Changing a minibinder against superoxide dismutase

The starting design is a helical minibinder of 93 residues, set against a surface made mostly of loops on a eukaryotic superoxide dismutase. Every structure and binding outcome here is computed, not measured.

Target sequence: MADGKACVTLIGAEGPMGSVVFTPGESSVKVTGEVTGLTPGKHGFHIHQFGDVSSGCASTGGHYNPAGKTHGAPEDGERHAGDLGNIEANEEGVAKIDIEDSGFKVSEIIGRAVVVHEGEDDLGAGGHELSKSTGNAGGRKCCGIIGLQSA

Starting design: GALLRLVDIMEQEFDIPKAVLRYLRKKARRIDSGEDSSVKALNDLQGEMQDVVDSTKASARKRNAFQIFIINFFRAIRRRRRRRRDDDDDDQQ

Binder helix 2 rests Val20 and Tyr23 on the target loop around Glu129. Helix 3 runs through the middle of the site, pairing Lys40 with target Glu118 and Asp51 with target Arg140. Helix 4 lays Gln67 and Ile71 against target Phe50, while its Arg75 reaches target Asp52, Ser54 and Ser55. Each mutant is made from, and compared with, the best design so far, called the template.

The first change, A60L, replaces a helix 4 alanine that has no lasting contact with the target. The mutant comes out ahead in the prediction and becomes the template. Leu60 just reaches target Asn65 and Pro66, so the longer nonpolar side chain may cover a little surface that alanine leaves open.

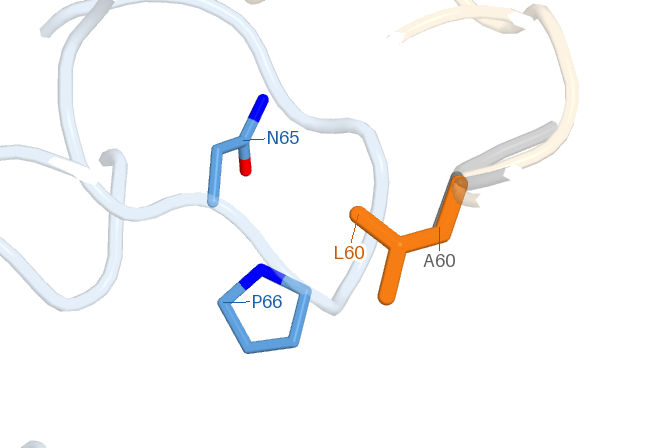
A60L beside target Asn65 and Pro66, with the old side chain gray, the new one orange and target residues blue. Here and below, any dashes link polar atoms that lie close in one sampled model; only those that persist from model to model count as bonds in the text.

S55E/Q67G alters two helices. On helix 3, Ser55 hydrogen bonds to target His80 and the backbone of target Ser133. On helix 4, Gln67 lies against target Phe50 and Gly61. The pair is predicted to be very harmful and is dropped. The binder can no longer be placed reliably. Glutamate may crowd the serine's niche, and glycine may cost packing and helix stability, but their effects cannot be separated here.

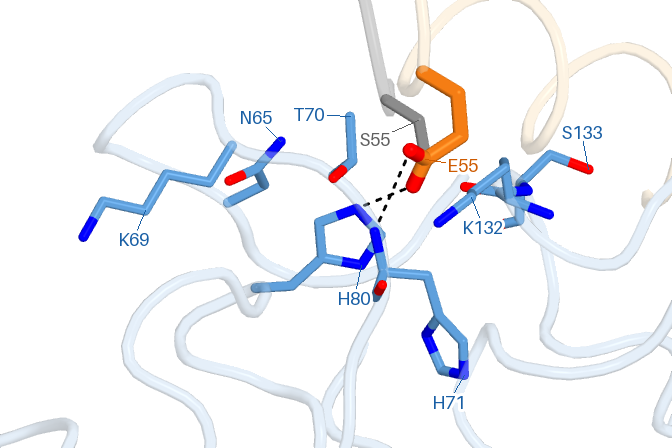
S55E among target residues including His71, His80 and Ser133.

S55L changes only that serine, the partner of target His80 and Ser133. It comes out far behind in the prediction, and serine stays. Again no dependable binding arrangement emerges. Leucine is uncharged, so the likely problem is bulk, loss of the hydroxyl, or both, which would apply to glutamate too.

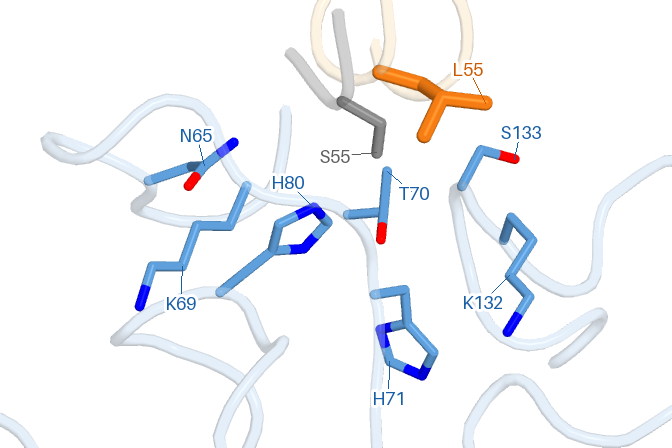
S55L among target residues including Asn65, His80 and Ser133.

In R63N/N64D, the helix 4 residues replaced are Arg63, which hydrogen bonds to the backbone of target Asn65, and Asn64, which rests on target Phe50. This is expected to hurt greatly, and the template stands. Asp64 bonds to target Gln49, but Asn63 finds no steady partner. Helix 3 also loses hydrogen bonds to target Arg140 and Ala58, suggesting that the disturbance spreads across the interface.

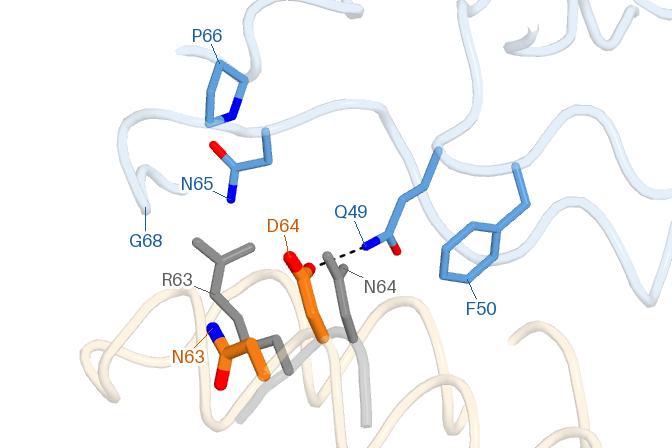
R63N/N64D with target Gln49, Phe50, Asn65 and Pro66.

D51A removes the helix 3 carboxylate that forms a salt bridge with target Arg140 and sits against target Thr134. The change is predicted to be harmful and is not kept. Ala51 touches target Ser133 and Thr134, and binder Gln50 picks up a hydrogen bond to target Arg140. That neutral bond is probably a poor substitute for a charge pair.

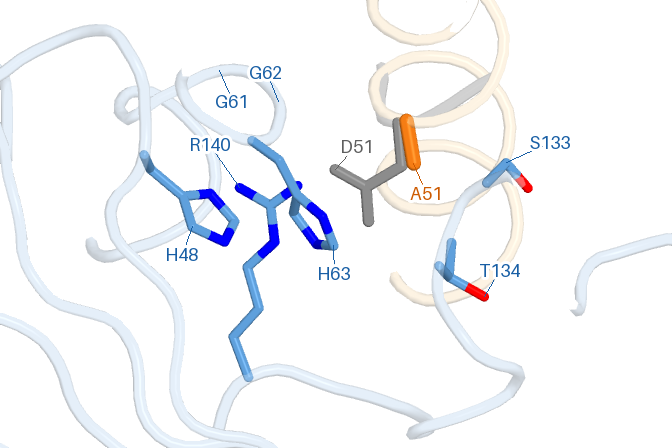
D51A near target Ser133, Thr134 and Arg140.

V20Y puts an aromatic ring on helix 2, where valine grazes target Glu129 and Leu130. The mutant falls far behind in the prediction and is discarded. Its position on the target is too uncertain for contacts to be read, though the ring may simply be too large for the space.

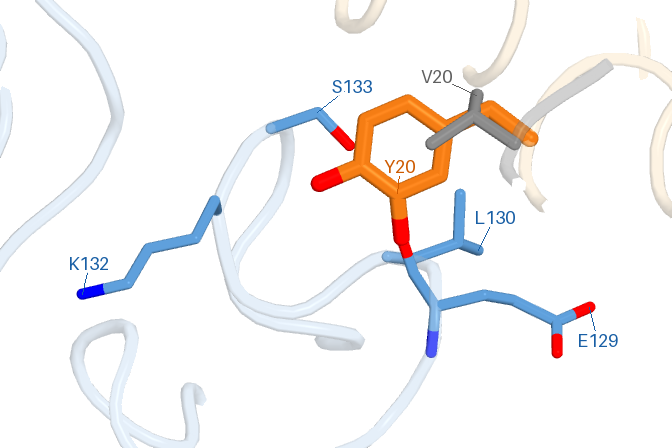
V20Y beside target Glu129, Leu130, Lys132 and Ser133.

R75Y replaces the helix 4 arginine that hydrogen bonds to target Ser54 and Ser55. It is expected to hurt, so arginine remains. Tyr75 only brushes target Ser55. A rigid ring probably cannot reproduce arginine's spread of hydrogen bond donors, and it brings no positive charge to the neighborhood of target Asp52.

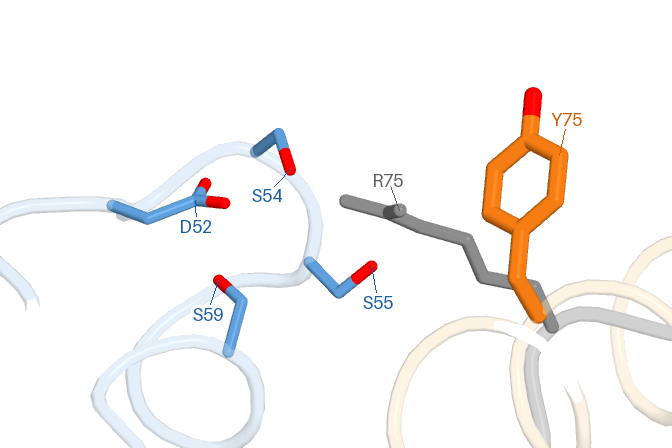
R75Y with target Asp52, Ser54, Ser55 and Ser59.

Q46S shortens a helix 3 glutamine that, in this template, lightly touches target Ala58. The mutant comes out far ahead in the prediction and becomes the template, carrying A60L with it. Ser46 makes the same light touch, so its own contacts do not explain the gain. Elsewhere, binder Gln50, Lys57 and Gln67 gain hydrogen bonds to the target backbone at Gly61, Gly68 and Gly62 respectively, while binder Asp54 and Ser55 each lose one. The smaller residue may let the helices settle differently.

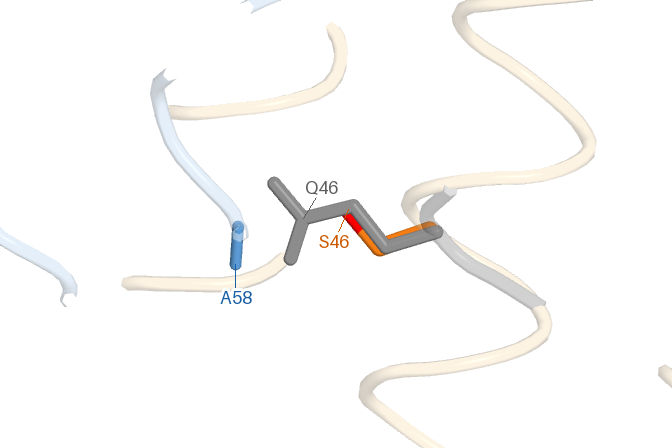
Q46S next to target Ala58.

F69Y adds a hydroxyl to a helix 4 phenylalanine with no stable target contact. It is predicted to be harmless but no improvement, and is not adopted. Tyr69 does not engage the target either, which probably explains the indifference.

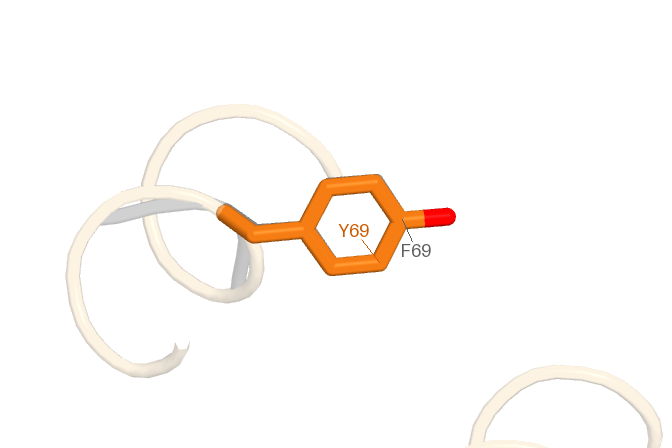
F69Y, with no target residue near enough to draw.

D44L/D54L exchanges two helix 3 aspartates for leucines. Asp44 lies near the like charge of target Glu118, while Asp54 touches target Gly62 and bonds through its own backbone to target Asn65. The pair comes out behind in the prediction and is set aside. Leu44 meets target Gly138, and Leu54 keeps the backbone bond while contacting target Gly62, His63 and Asn65. Less repulsion and more packing are not enough, perhaps because one or both leucines suit these polar surroundings poorly.

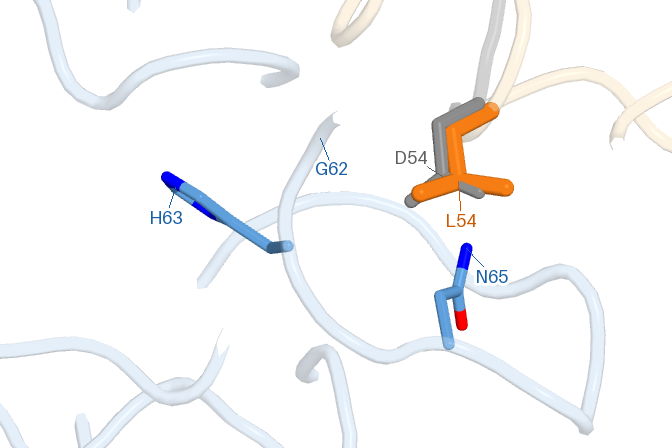
D54L against target Gly62, His63 and Asn65.

E48Y changes a helix 3 glutamate that leans on target Leu130. The prediction comes out about level, and glutamate stays. Tyr48 keeps that contact and adds target Gly138, suggesting that there is room for a ring here but little to gain from one.

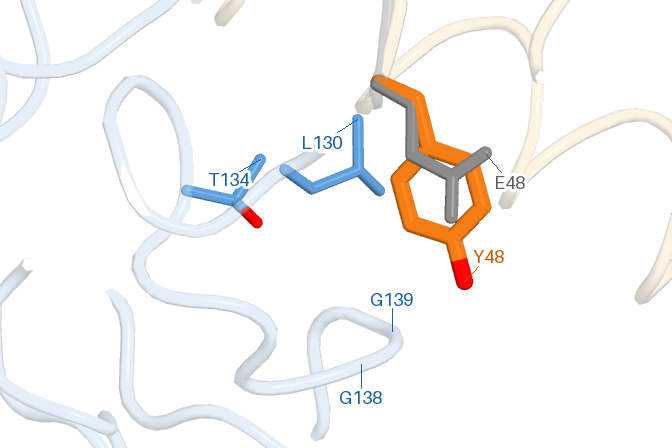
E48Y with target Leu130, Thr134, Gly138 and Gly139.

R75H returns to the binder arginine that bonds to target Ser54 and Ser55. It is predicted to be very harmful and is dropped. His75 holds only target Ser55, and binder Lys57 loses its bond to target Gly68. Like tyrosine, the mostly neutral histidine seems unable to replace arginine's flexible reach and charge.

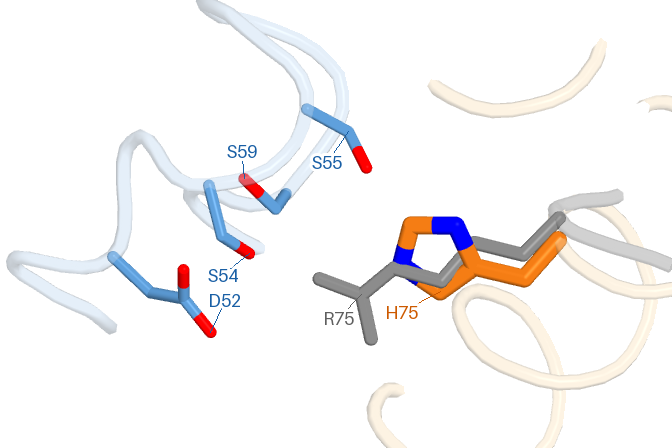
R75H with target Asp52, Ser54, Ser55 and Ser59.

V20I adds one carbon to the helix 2 valine that skims target Glu129 and Leu130. The change is expected to hurt badly, and valine is retained. Ile20 presses more closely on target Glu129, which hardly explains so large an effect. Together with V20Y, it suggests that this position tolerates little extra bulk.

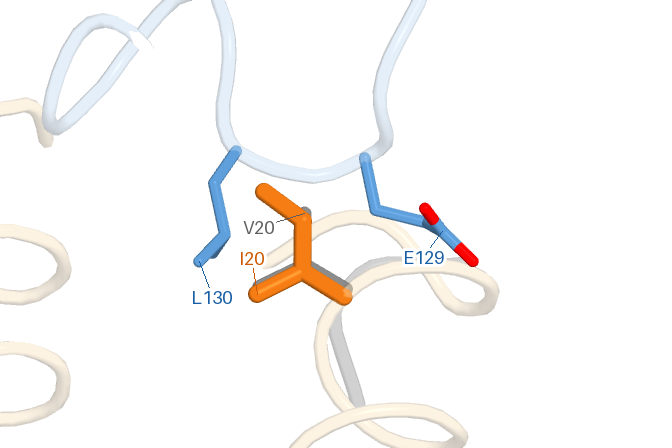
V20I beside target Glu129 and Leu130.

Q50A trims a helix 3 glutamine that rests on target Gly61 and hydrogen bonds to the target backbone there and at Ala58. It is predicted to be neutral, leaving the template as it is. Ala50 still touches target Gly61, and binder Asp51 gains contact with target Ser133. The lost bonds may be worth little, or the new packing may offset them.

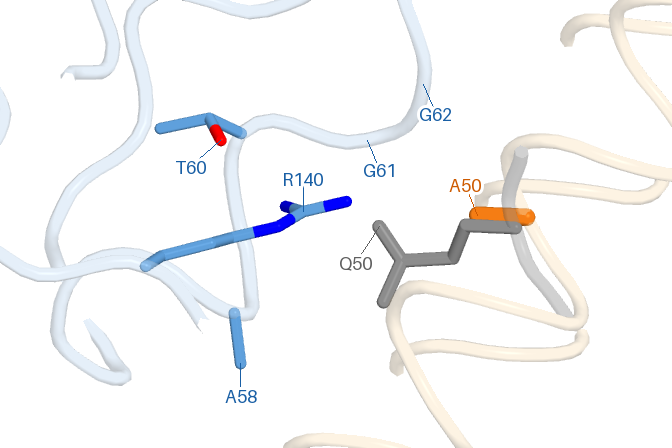
Q50A near target Ala58, Gly61 and Arg140.

R63H/N64I replaces binder Arg63, bonded to the backbone of target Asn65, and binder Asn64, which now bonds to target Gln49 and touches target Phe50. The mutant lands far behind in the prediction and is not kept. Ile64 lies against target Gln49 and Phe50, but His63 has no lasting contact, and bonds to target Gly62 and Gly68 disappear. Both mutants lacking Arg63 fare badly, which points to the arginine, although neither changes it alone.

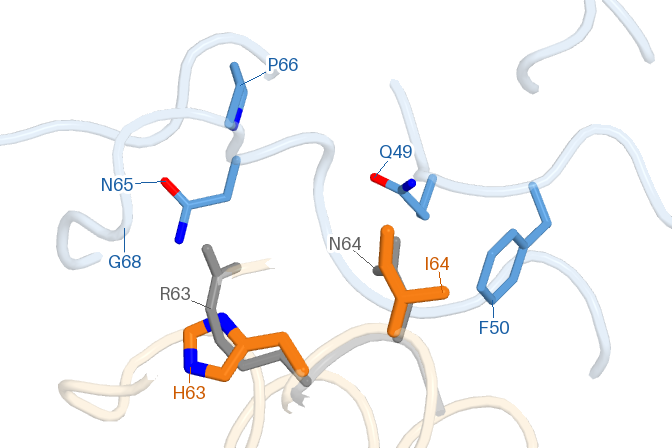
R63H/N64I with target Gln49, Phe50, Asn65 and Gly68.

D54S/N64V changes binder Asp54, at target Gly62 and Asn65, along with binder Asn64, at target Gln49 and Phe50. The pair is expected to help and joins A60L and Q46S in the template. Ser54 keeps the backbone bond to target Asn65 and adds a bond to the backbone of target His63. Val64 sits on target Phe50, and binder Ser55 gains a bond to the backbone of target Lys132. A small hydroxyl plausibly suits exposed backbone, and valine an aromatic ring, but neither change can be credited separately.

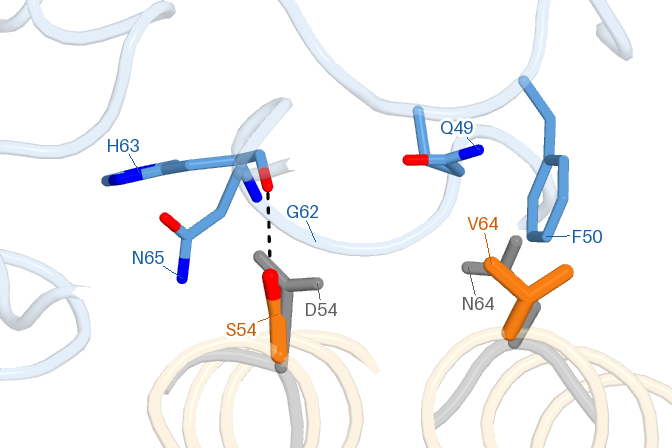
D54S/N64V with target Gln49, Phe50, Gly62, His63 and Asn65.

Y23F removes the hydroxyl from the helix 2 tyrosine lying across target His128, Glu129 and Leu130. The mutant roughly ties in the prediction, so tyrosine stays. Phe23 covers the same residues, implying that the ring does the work.

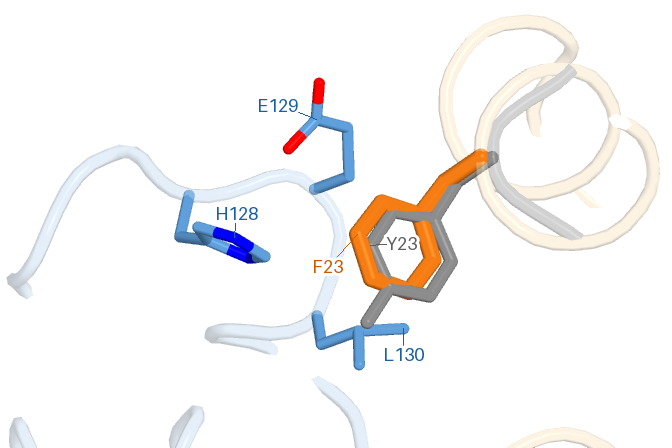
Y23F against target His128, Glu129 and Leu130.

Q50H puts a ring in place of the binder glutamine bonded to the backbone of target Ala58 and Gly61. It is predicted to be harmful and is not adopted. His50 touches target Gly61 without making those bonds, and binder Ser55 loses its bond to target Lys132. Alanine gives up the same glutamine bonds harmlessly on the earlier template, so histidine's rigid bulk is the likelier cause.

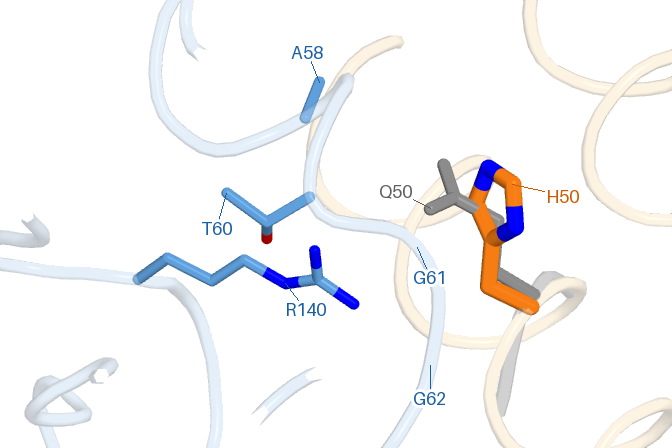
Q50H near target Ala58, Gly61 and Arg140.

The best design overall is Q46S/D54S/A60L/N64V. It comes out far ahead of the starting design in the prediction, with a confidently modelled interface.

Final design: GALLRLVDIMEQEFDIPKAVLRYLRKKARRIDSGEDSSVKALNDLSGEMQDVVSSTKASLRKRVAFQIFIINFFRAIRRRRRRRRDDDDDDQQ

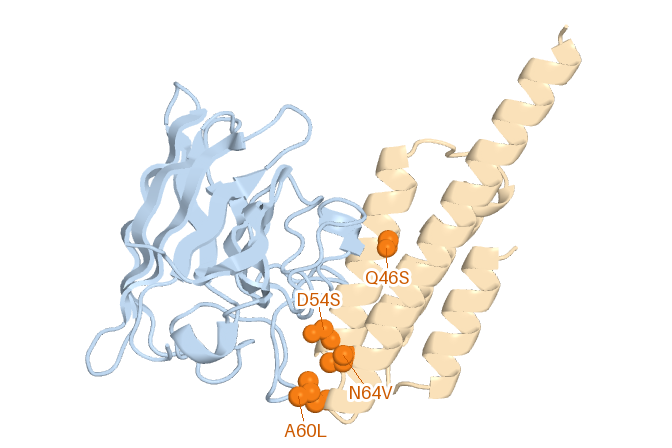
The whole final complex, with the target pale blue, the binder pale orange and side chains that differ from the start as orange spheres.

Along helix 3, the predictions favor small polar side chains against the target: serine at 46, serine at 55 beside target His80, and serine at 54, supported only in combination with Val64. They also favor an aspartate at 51 to pair with target Arg140. On helix 4, the preferred design sets Leu60 on target Pro66 and surrounds target Phe50 with Val64, Gln67, Ile68 and Ile71. Arginine is favored at binder position 75 and probably at 63, where it can reach target hydroxyls and backbone. On helix 2, the predictions favor valine at 20 and accept either tyrosine or phenylalanine at 23.

The same predictions argue against enlarging binder positions 20 and 55, removing the charge at 51, putting histidine at 50 or a ring at 75, and placing leucines at both 44 and 54. On this largely polar surface, a side chain of fitting size and chemistry is expected to do more than one that merely adds contact.